Student: The target is muconolactone Delta-isomerase from Pseudomonadota: MLFLIHFEVTVPADTPTELKEQLRQGEHARAFEFIEAGKLRRIWRPVGTADTCCIWEADSLEELHAAVRSLPLYPYMKLSVTPLVEHPVAVAWKKEHGPMPAF

The starting design is an 85-residue minibinder: SSSEKIKAFIREHARRILERGPSSVDEIRLARSLFVAGLMIRVASGADREEAEKVLDEVDEAAEEAEEEGGWEKFARFLLEHAKQ

Here is the predicted structure of the unmutated complex.
Amino acid sequence: MLFLIHFEVTVPADTPTELKEQLRQGEHARAFEFIEAGKLRRIWRPVGTADTCCIWEADSLEELHAAVRSLPLYPYMKLSVTPLVEHPVAVAWKKEHGPMPAF
Amino acid sequence: SSSEKIKAFIREHARRILERGPSSVDEIRLARSLFVAGLMIRVASGADREEAEKVLDEVDEAAEEAEEEGGWEKFARFLLEHAKQ
């Protein structure tokens, strides 16, 4: 299953810059693992924000929740999650032309 | 190294919590976040993923107890034990 996810992350304002850097490194290390596993399919910055927008693959809500909970910054995250299904245009395209065009 | 630096931060925060108690829920959450960051850095360096997931479950349980039931001494000792060496 695919999910469109928007992350807002708010670390406490008085967190020292050096600690923020360590948290960022751990967050990146976990995210890279998900990319390599084919779970974190796409990741972007919404224009004009420090937020994250991504396409996430998981086989259940329980799997998705466990994955998000394993991110170091989980206690400081607010998420919005939109489950996705194949659009009829994409289904029709695949029948007539083969795979959807790549990015 | 990043692994040694983050361990030192974890130990510093855990000792502070043990000696004085947490000043707020944010202090428990920050210590948990640093611990998990260190855990993921170690997995990226070759530590066992499956073992790391067991440790993640344990630290989250300890952090929940610290946030909800006042179990911060158990949580701080857990952090210190896992940040040794």

Where do they meet?

Tutor: Every structure and outcome here is predicted, and none is measured. Binder helix 2 lies across a largely nonpolar target patch of L19, L23, P72, P75 and Y76. Helix 1 meets target E18, L19, Q22 and Q25, while helix 3 forms salt bridges with target E33 and R69. Each round mutates the baseline, the best design so far, and only an improvement replaces it.

Student: Round 1 is R32L+E53D. Binder R32, in helix 2, hydrogen-bonds to the target backbone at R69, L71 and P72 and rests on P75. E53, in helix 3, has no stable contact. Does the pair improve or worsen predicted binding?

Tutor: It worsens it. L32 keeps the P75 contact, but its side chain cannot donate hydrogen bonds, and D53 finds no partner. The lost bonds are the likely cause, though the mutations are not separated.

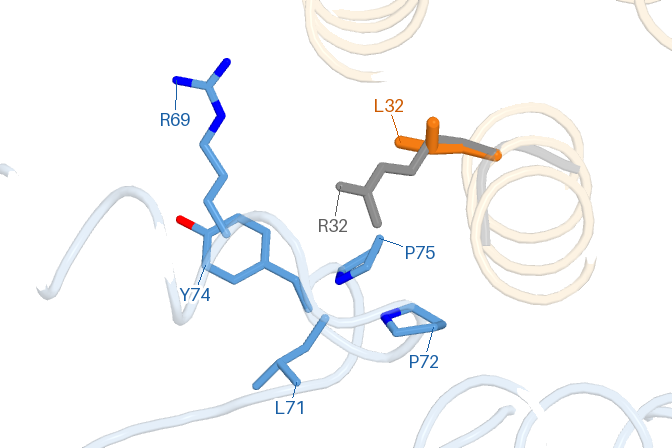
R32L beside target R69, L71, P72 and P75, with the old side chain gray, the new one orange and target residues blue. Throughout, dashed lines are the polar contacts of just the one model drawn; the text follows the consensus of the predictions, so the two can differ.

Student: Round 2 is D26T+L30V. Both original residues sit in helix 2 and make backbone hydrogen bonds with target Y76. Is predicted binding diminished?

Tutor: Yes, greatly. The binder can no longer be placed reliably on the target, so there are no contacts to show which mutation is responsible.

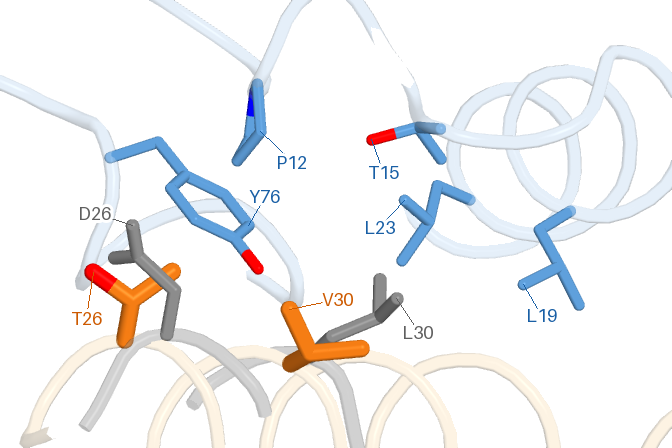
D26T+L30V near target P12, T15, L19, L23 and Y76.

Student: Round 3 is A44E, at a helix 2 alanine that grazes target A29. Is it predicted to be harmful or helpful?

Tutor: Harmful, apparently. E44 settles against A29, but binder F9 loses target E18 and Q22, and binder D26 loses its bond to Y76. The larger side chain may shift how the binder sits.

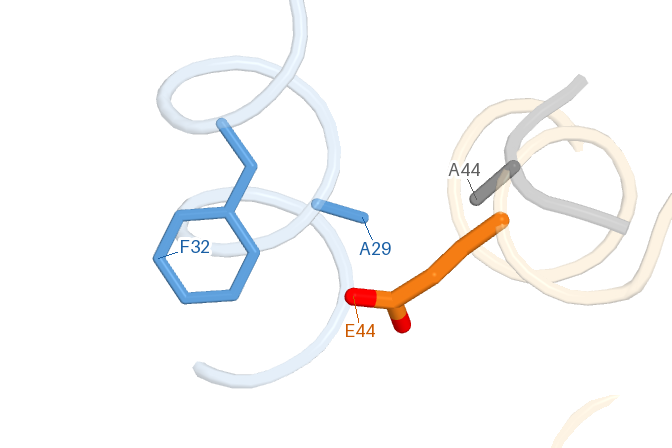
A44E beside target A29 and F32.

Student: Round 4 is R29E. Binder R29, in helix 2, lies against target P75 and Y76. Can you tell me whether this improves or worsens binding?

Tutor: It is predicted to worsen it. E29 touches the same residues, while helix 1 loses contacts with target E18, Q22 and Q25 and others appear nearby. These changes do not clearly explain the cost of reversing the charge.

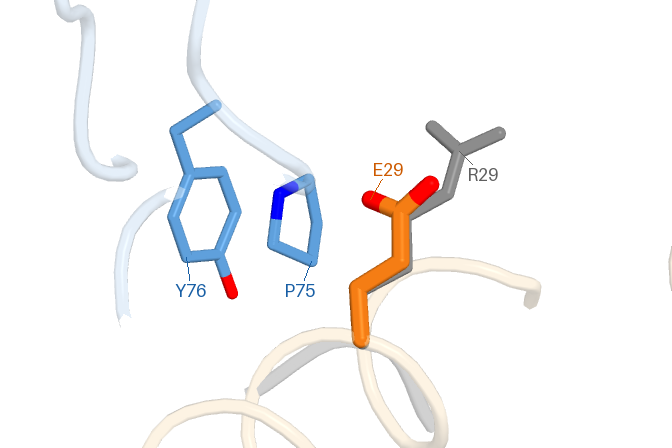
R29E beside target P75 and Y76.

Student: Round 5 is F9H+V43H. Binder F9, in helix 1, contacts target E18, L19 and Q22, and V43, in helix 2, just brushes E33. Is modelled binding diminished?

Tutor: Yes, diminished. H9 keeps L19 and hydrogen-bonds to E18 but loses Q22, and H43 still hardly reaches E33. A more polar ring may suit the leucine less well, although either mutation could be responsible.

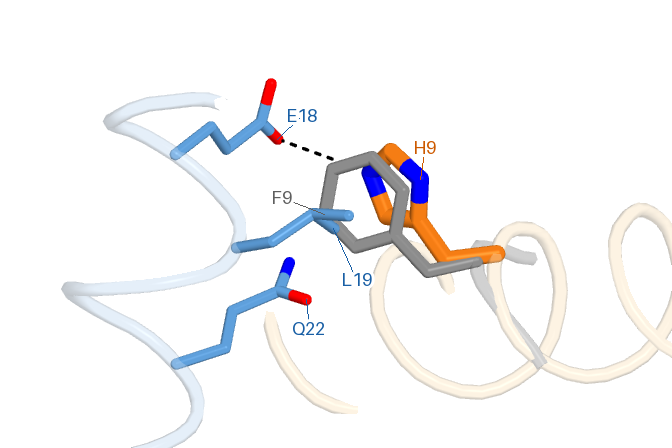
F9H beside target E18, L19 and Q22.

Student: Round 6 is F9M+R32M, replacing the ring on target L19 and the arginine bonded to the target backbone. Harmful or helpful?

Tutor: Very harmful, by the prediction, and no dependable bound arrangement emerges. Methionine cannot reproduce arginine's hydrogen bonds, which fits round 1, but F9M may contribute too.

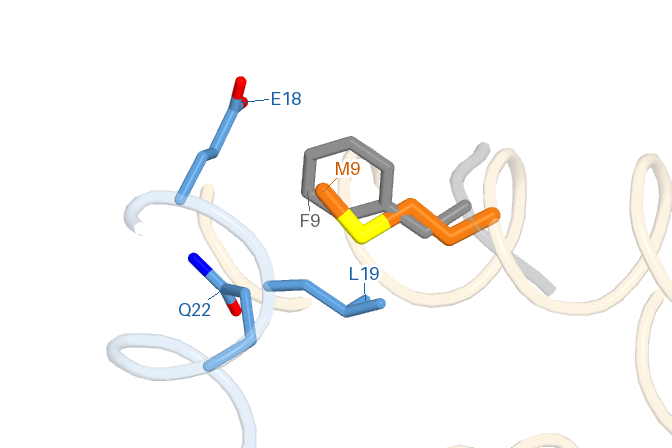
F9M beside target E18, L19 and Q22.

Student: Round 7 is D60E. Binder D60, in helix 3, forms a salt bridge with target R69. Does computed binding improve or worsen?

Tutor: Neither; it looks neutral, so the starting design remains the baseline. E60 keeps the bridge and also leans on R69. That flexible arginine can probably accommodate either length of acid.

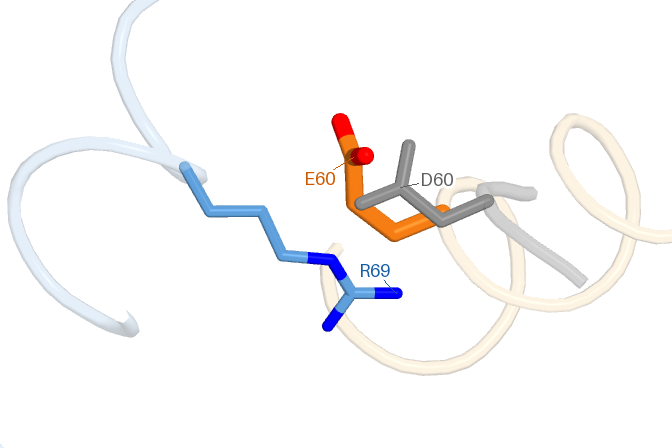
D60E beside target R69.

Student: Round 8 is L30M. Binder L30 contributes only its backbone hydrogen bond with target Y76. Is predicted binding diminished?

Tutor: No; it is enhanced, and L30M enters the baseline. M30 keeps that bond and nestles against target T15, L23 and Y76. Its longer, unbranched side chain probably reaches nonpolar surface that leucine misses.

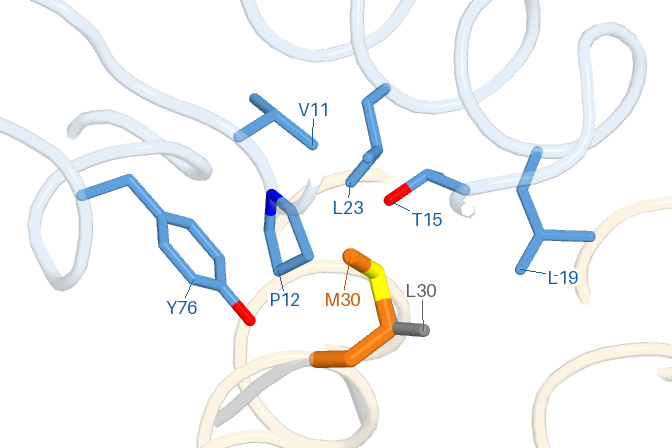
L30M among target T15, L19, L23 and Y76.

Student: Round 9 is D26E, at the binder aspartate with a backbone hydrogen bond to target Y76. Is it expected to be harmful or helpful?

Tutor: Neither, apparently, and it is not kept. E26 hydrogen-bonds to Y76 and lies against it, but binder S2 loses target Q25, and F9 loses E18 and Q22. Gains and losses may cancel.

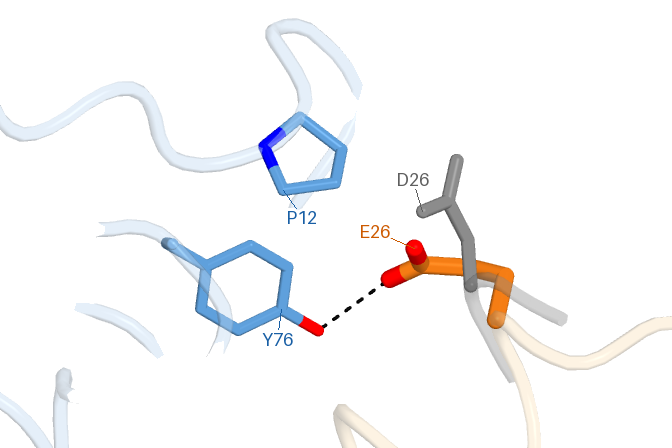
D26E beside target P12 and Y76.

Student: Round 10 is K5T. In this baseline, K5 of helix 1 touches target Q22. Does that improve or worsen predicted binding?

Tutor: Neither; it looks neutral, and K5 stays. T5 also touches Q22, which suggests that this contact needs neither lysine's length nor its charge.

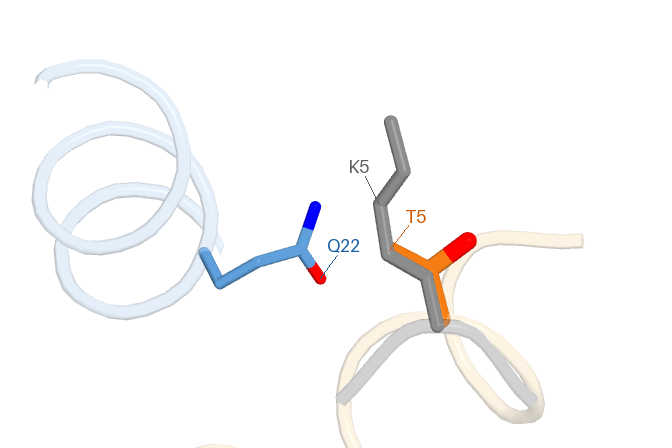
K5T beside target Q22.

Student: Round 11 is R32Q, changing only the binder arginine that bonds to the backbone of target R69, L71 and P72. Is modelled binding diminished?

Tutor: Yes, severely. Q32 makes none of those bonds and scarcely reaches P75, and helix 1 loses contacts too. This isolates the arginine's importance. Glutamine can donate hydrogen bonds, but probably lacks the reach and the broad, charged tip needed for these backbone carbonyls.

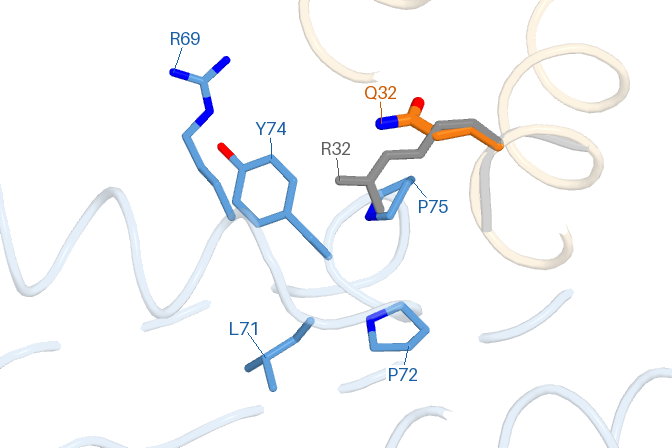
R32Q beside target R69, L71, P72 and P75.

Student: Round 12 is R32L+V36W, changing that same arginine and a helix 2 valine resting on target P72. Harmful or helpful?

Tutor: Strongly harmful in the prediction. W36 contacts target S70 and P72 and hydrogen-bonds to the S70 backbone, while L32 only grazes P75 and binder L56 loses S70. The tryptophan seems unable to replace the arginine's anchoring, and its bulk may add a cost.

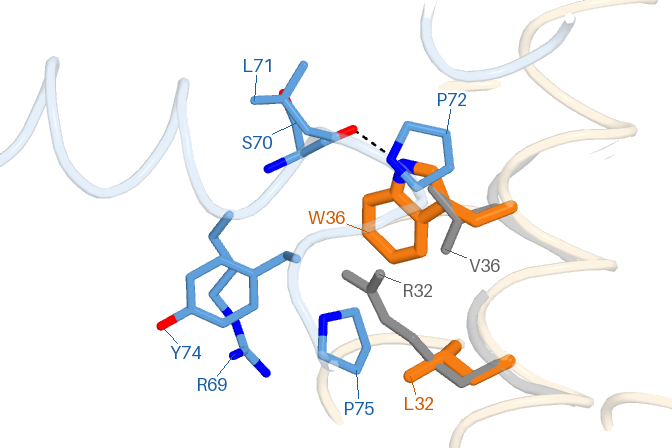
R32L+V36W beside target R69, S70, L71, P72 and P75.

Student: Round 13 is F9Y+D60Q. Binder F9 contacts target E18, L19 and Q22, and D60 pairs with target R69. Can you tell me whether binding improves or worsens?

Tutor: It is predicted to improve, and both join the baseline. Y9 touches only L19, and Q60 rests on R69 without a salt bridge. Binder I6 gains L19, L34 and A37 gain Q22, and binder R49 is no longer near the like-charged target R30. Better seating may explain it, but similar packing appears in rounds 4 and 9 without benefit, and neither mutation can be credited alone.

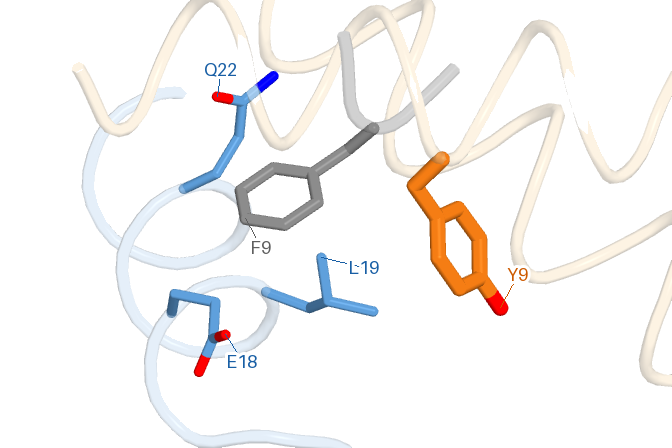
F9Y beside target E18, L19 and Q22.

Student: Round 14 is I6V+D26E. Binder I6, in helix 1, contacts target L19 and Q22, and D26 now only skims Y76. Is computed binding diminished?

Tutor: No; it is enhanced, and the baseline takes both. V6 keeps the same partners, while E26 lies against Y76 and hydrogen-bonds to it. The longer acid may restore a weakened contact, but D26E alone is neutral in round 9, so V6 or the changed background could matter.

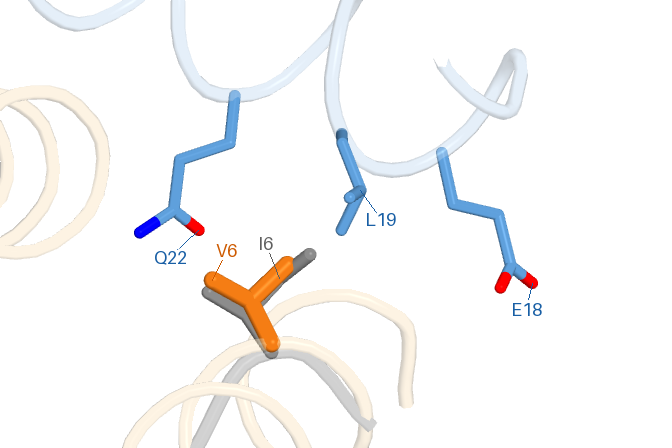
I6V beside target E18, L19 and Q22.

Student: Round 15 is Y9L+M30L. Binder Y9 touches target L19, and M30 fits against T15, L23 and Y76. Is the pair predicted to be harmful or helpful?

Tutor: Harmful, apparently. L9 still touches L19, but L30 retains only the backbone bond with Y76, and binder R32 loses its bonds to L71 and P72. Losing methionine's reach is a plausible cause, consistent with round 8, though Y9L may share the blame.

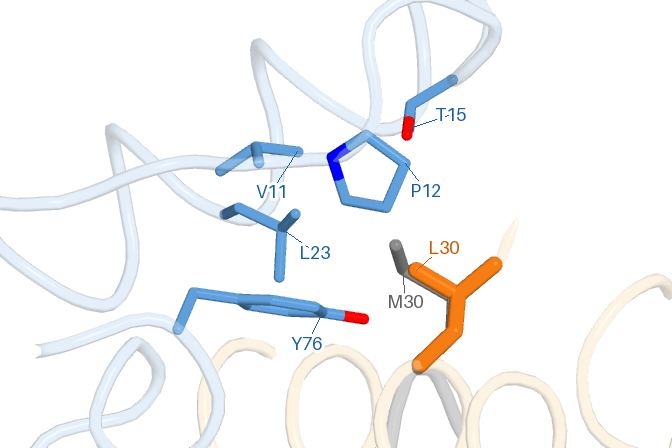
M30L among target T15, L23 and Y76.

Student: Round 16 is K5E+M30V. Binder K5 now forms a salt bridge with target E18, and M30 contacts T15, L23 and Y76. Does predicted binding improve or worsen?

Tutor: It worsens. E5 puts a negative charge beside E18, and V30 keeps just the backbone bond. Repulsion and lost packing could each contribute.

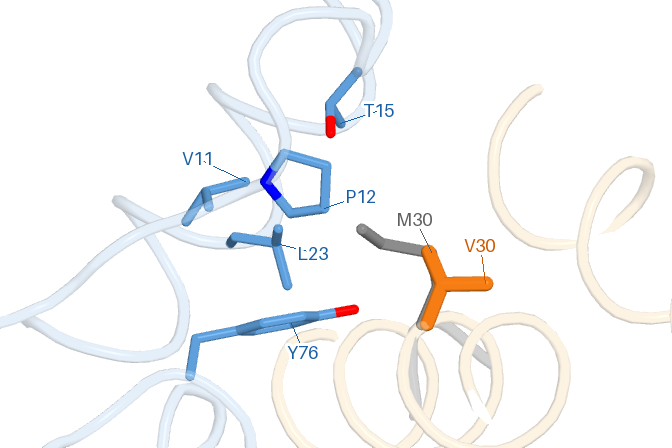
M30V among target T15, L23 and Y76.

Student: Which design is best overall?

Tutor: The round 14 baseline, carrying I6V+F9Y+D26E+L30M+D60Q. It is predicted to bind far better than the start, with a confidently modelled interface. Its sequence is: SSSEKVKAYIREHARRILERGPSSVEEIRMARSLFVAGLMIRVASGADREEAEKVLDEVQEAAEEAEEEGGWEKFARFLLEHAKQ

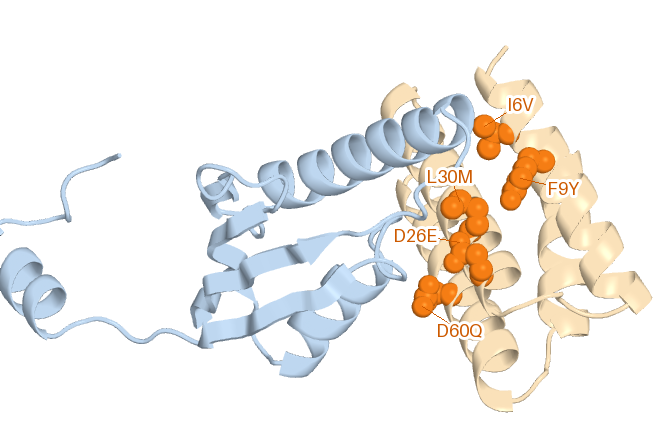
The whole final complex, with the target pale blue, the binder pale orange and side chains that differ from the start as orange spheres.

Student: What does this target want from a binder?

Tutor: The predictions favor an interface carried by helix 2. The clearest preferences are arginine at binder position 32, bonding to the target backbone at R69, L71 and P72, and a long, flexible methionine at 30, reaching T15, L23 and Y76. They also favor arginine over glutamate at 29, and alanine over glutamate at 44. Binder L34, A37, M40 and I41 supply nonpolar packing, though no round varies them.

With less certainty, they favor tyrosine at 9 and valine at 6 against target L19, glutamate at 26 beside Y76, and no acid at 5 near E18. Position 60 does not appear to need a charge, perhaps because binder E64 pairs with target R69 in the final design.

Above all, they argue against replacing R32, even alongside new contacts nearby, and against shorter, branched side chains at 30.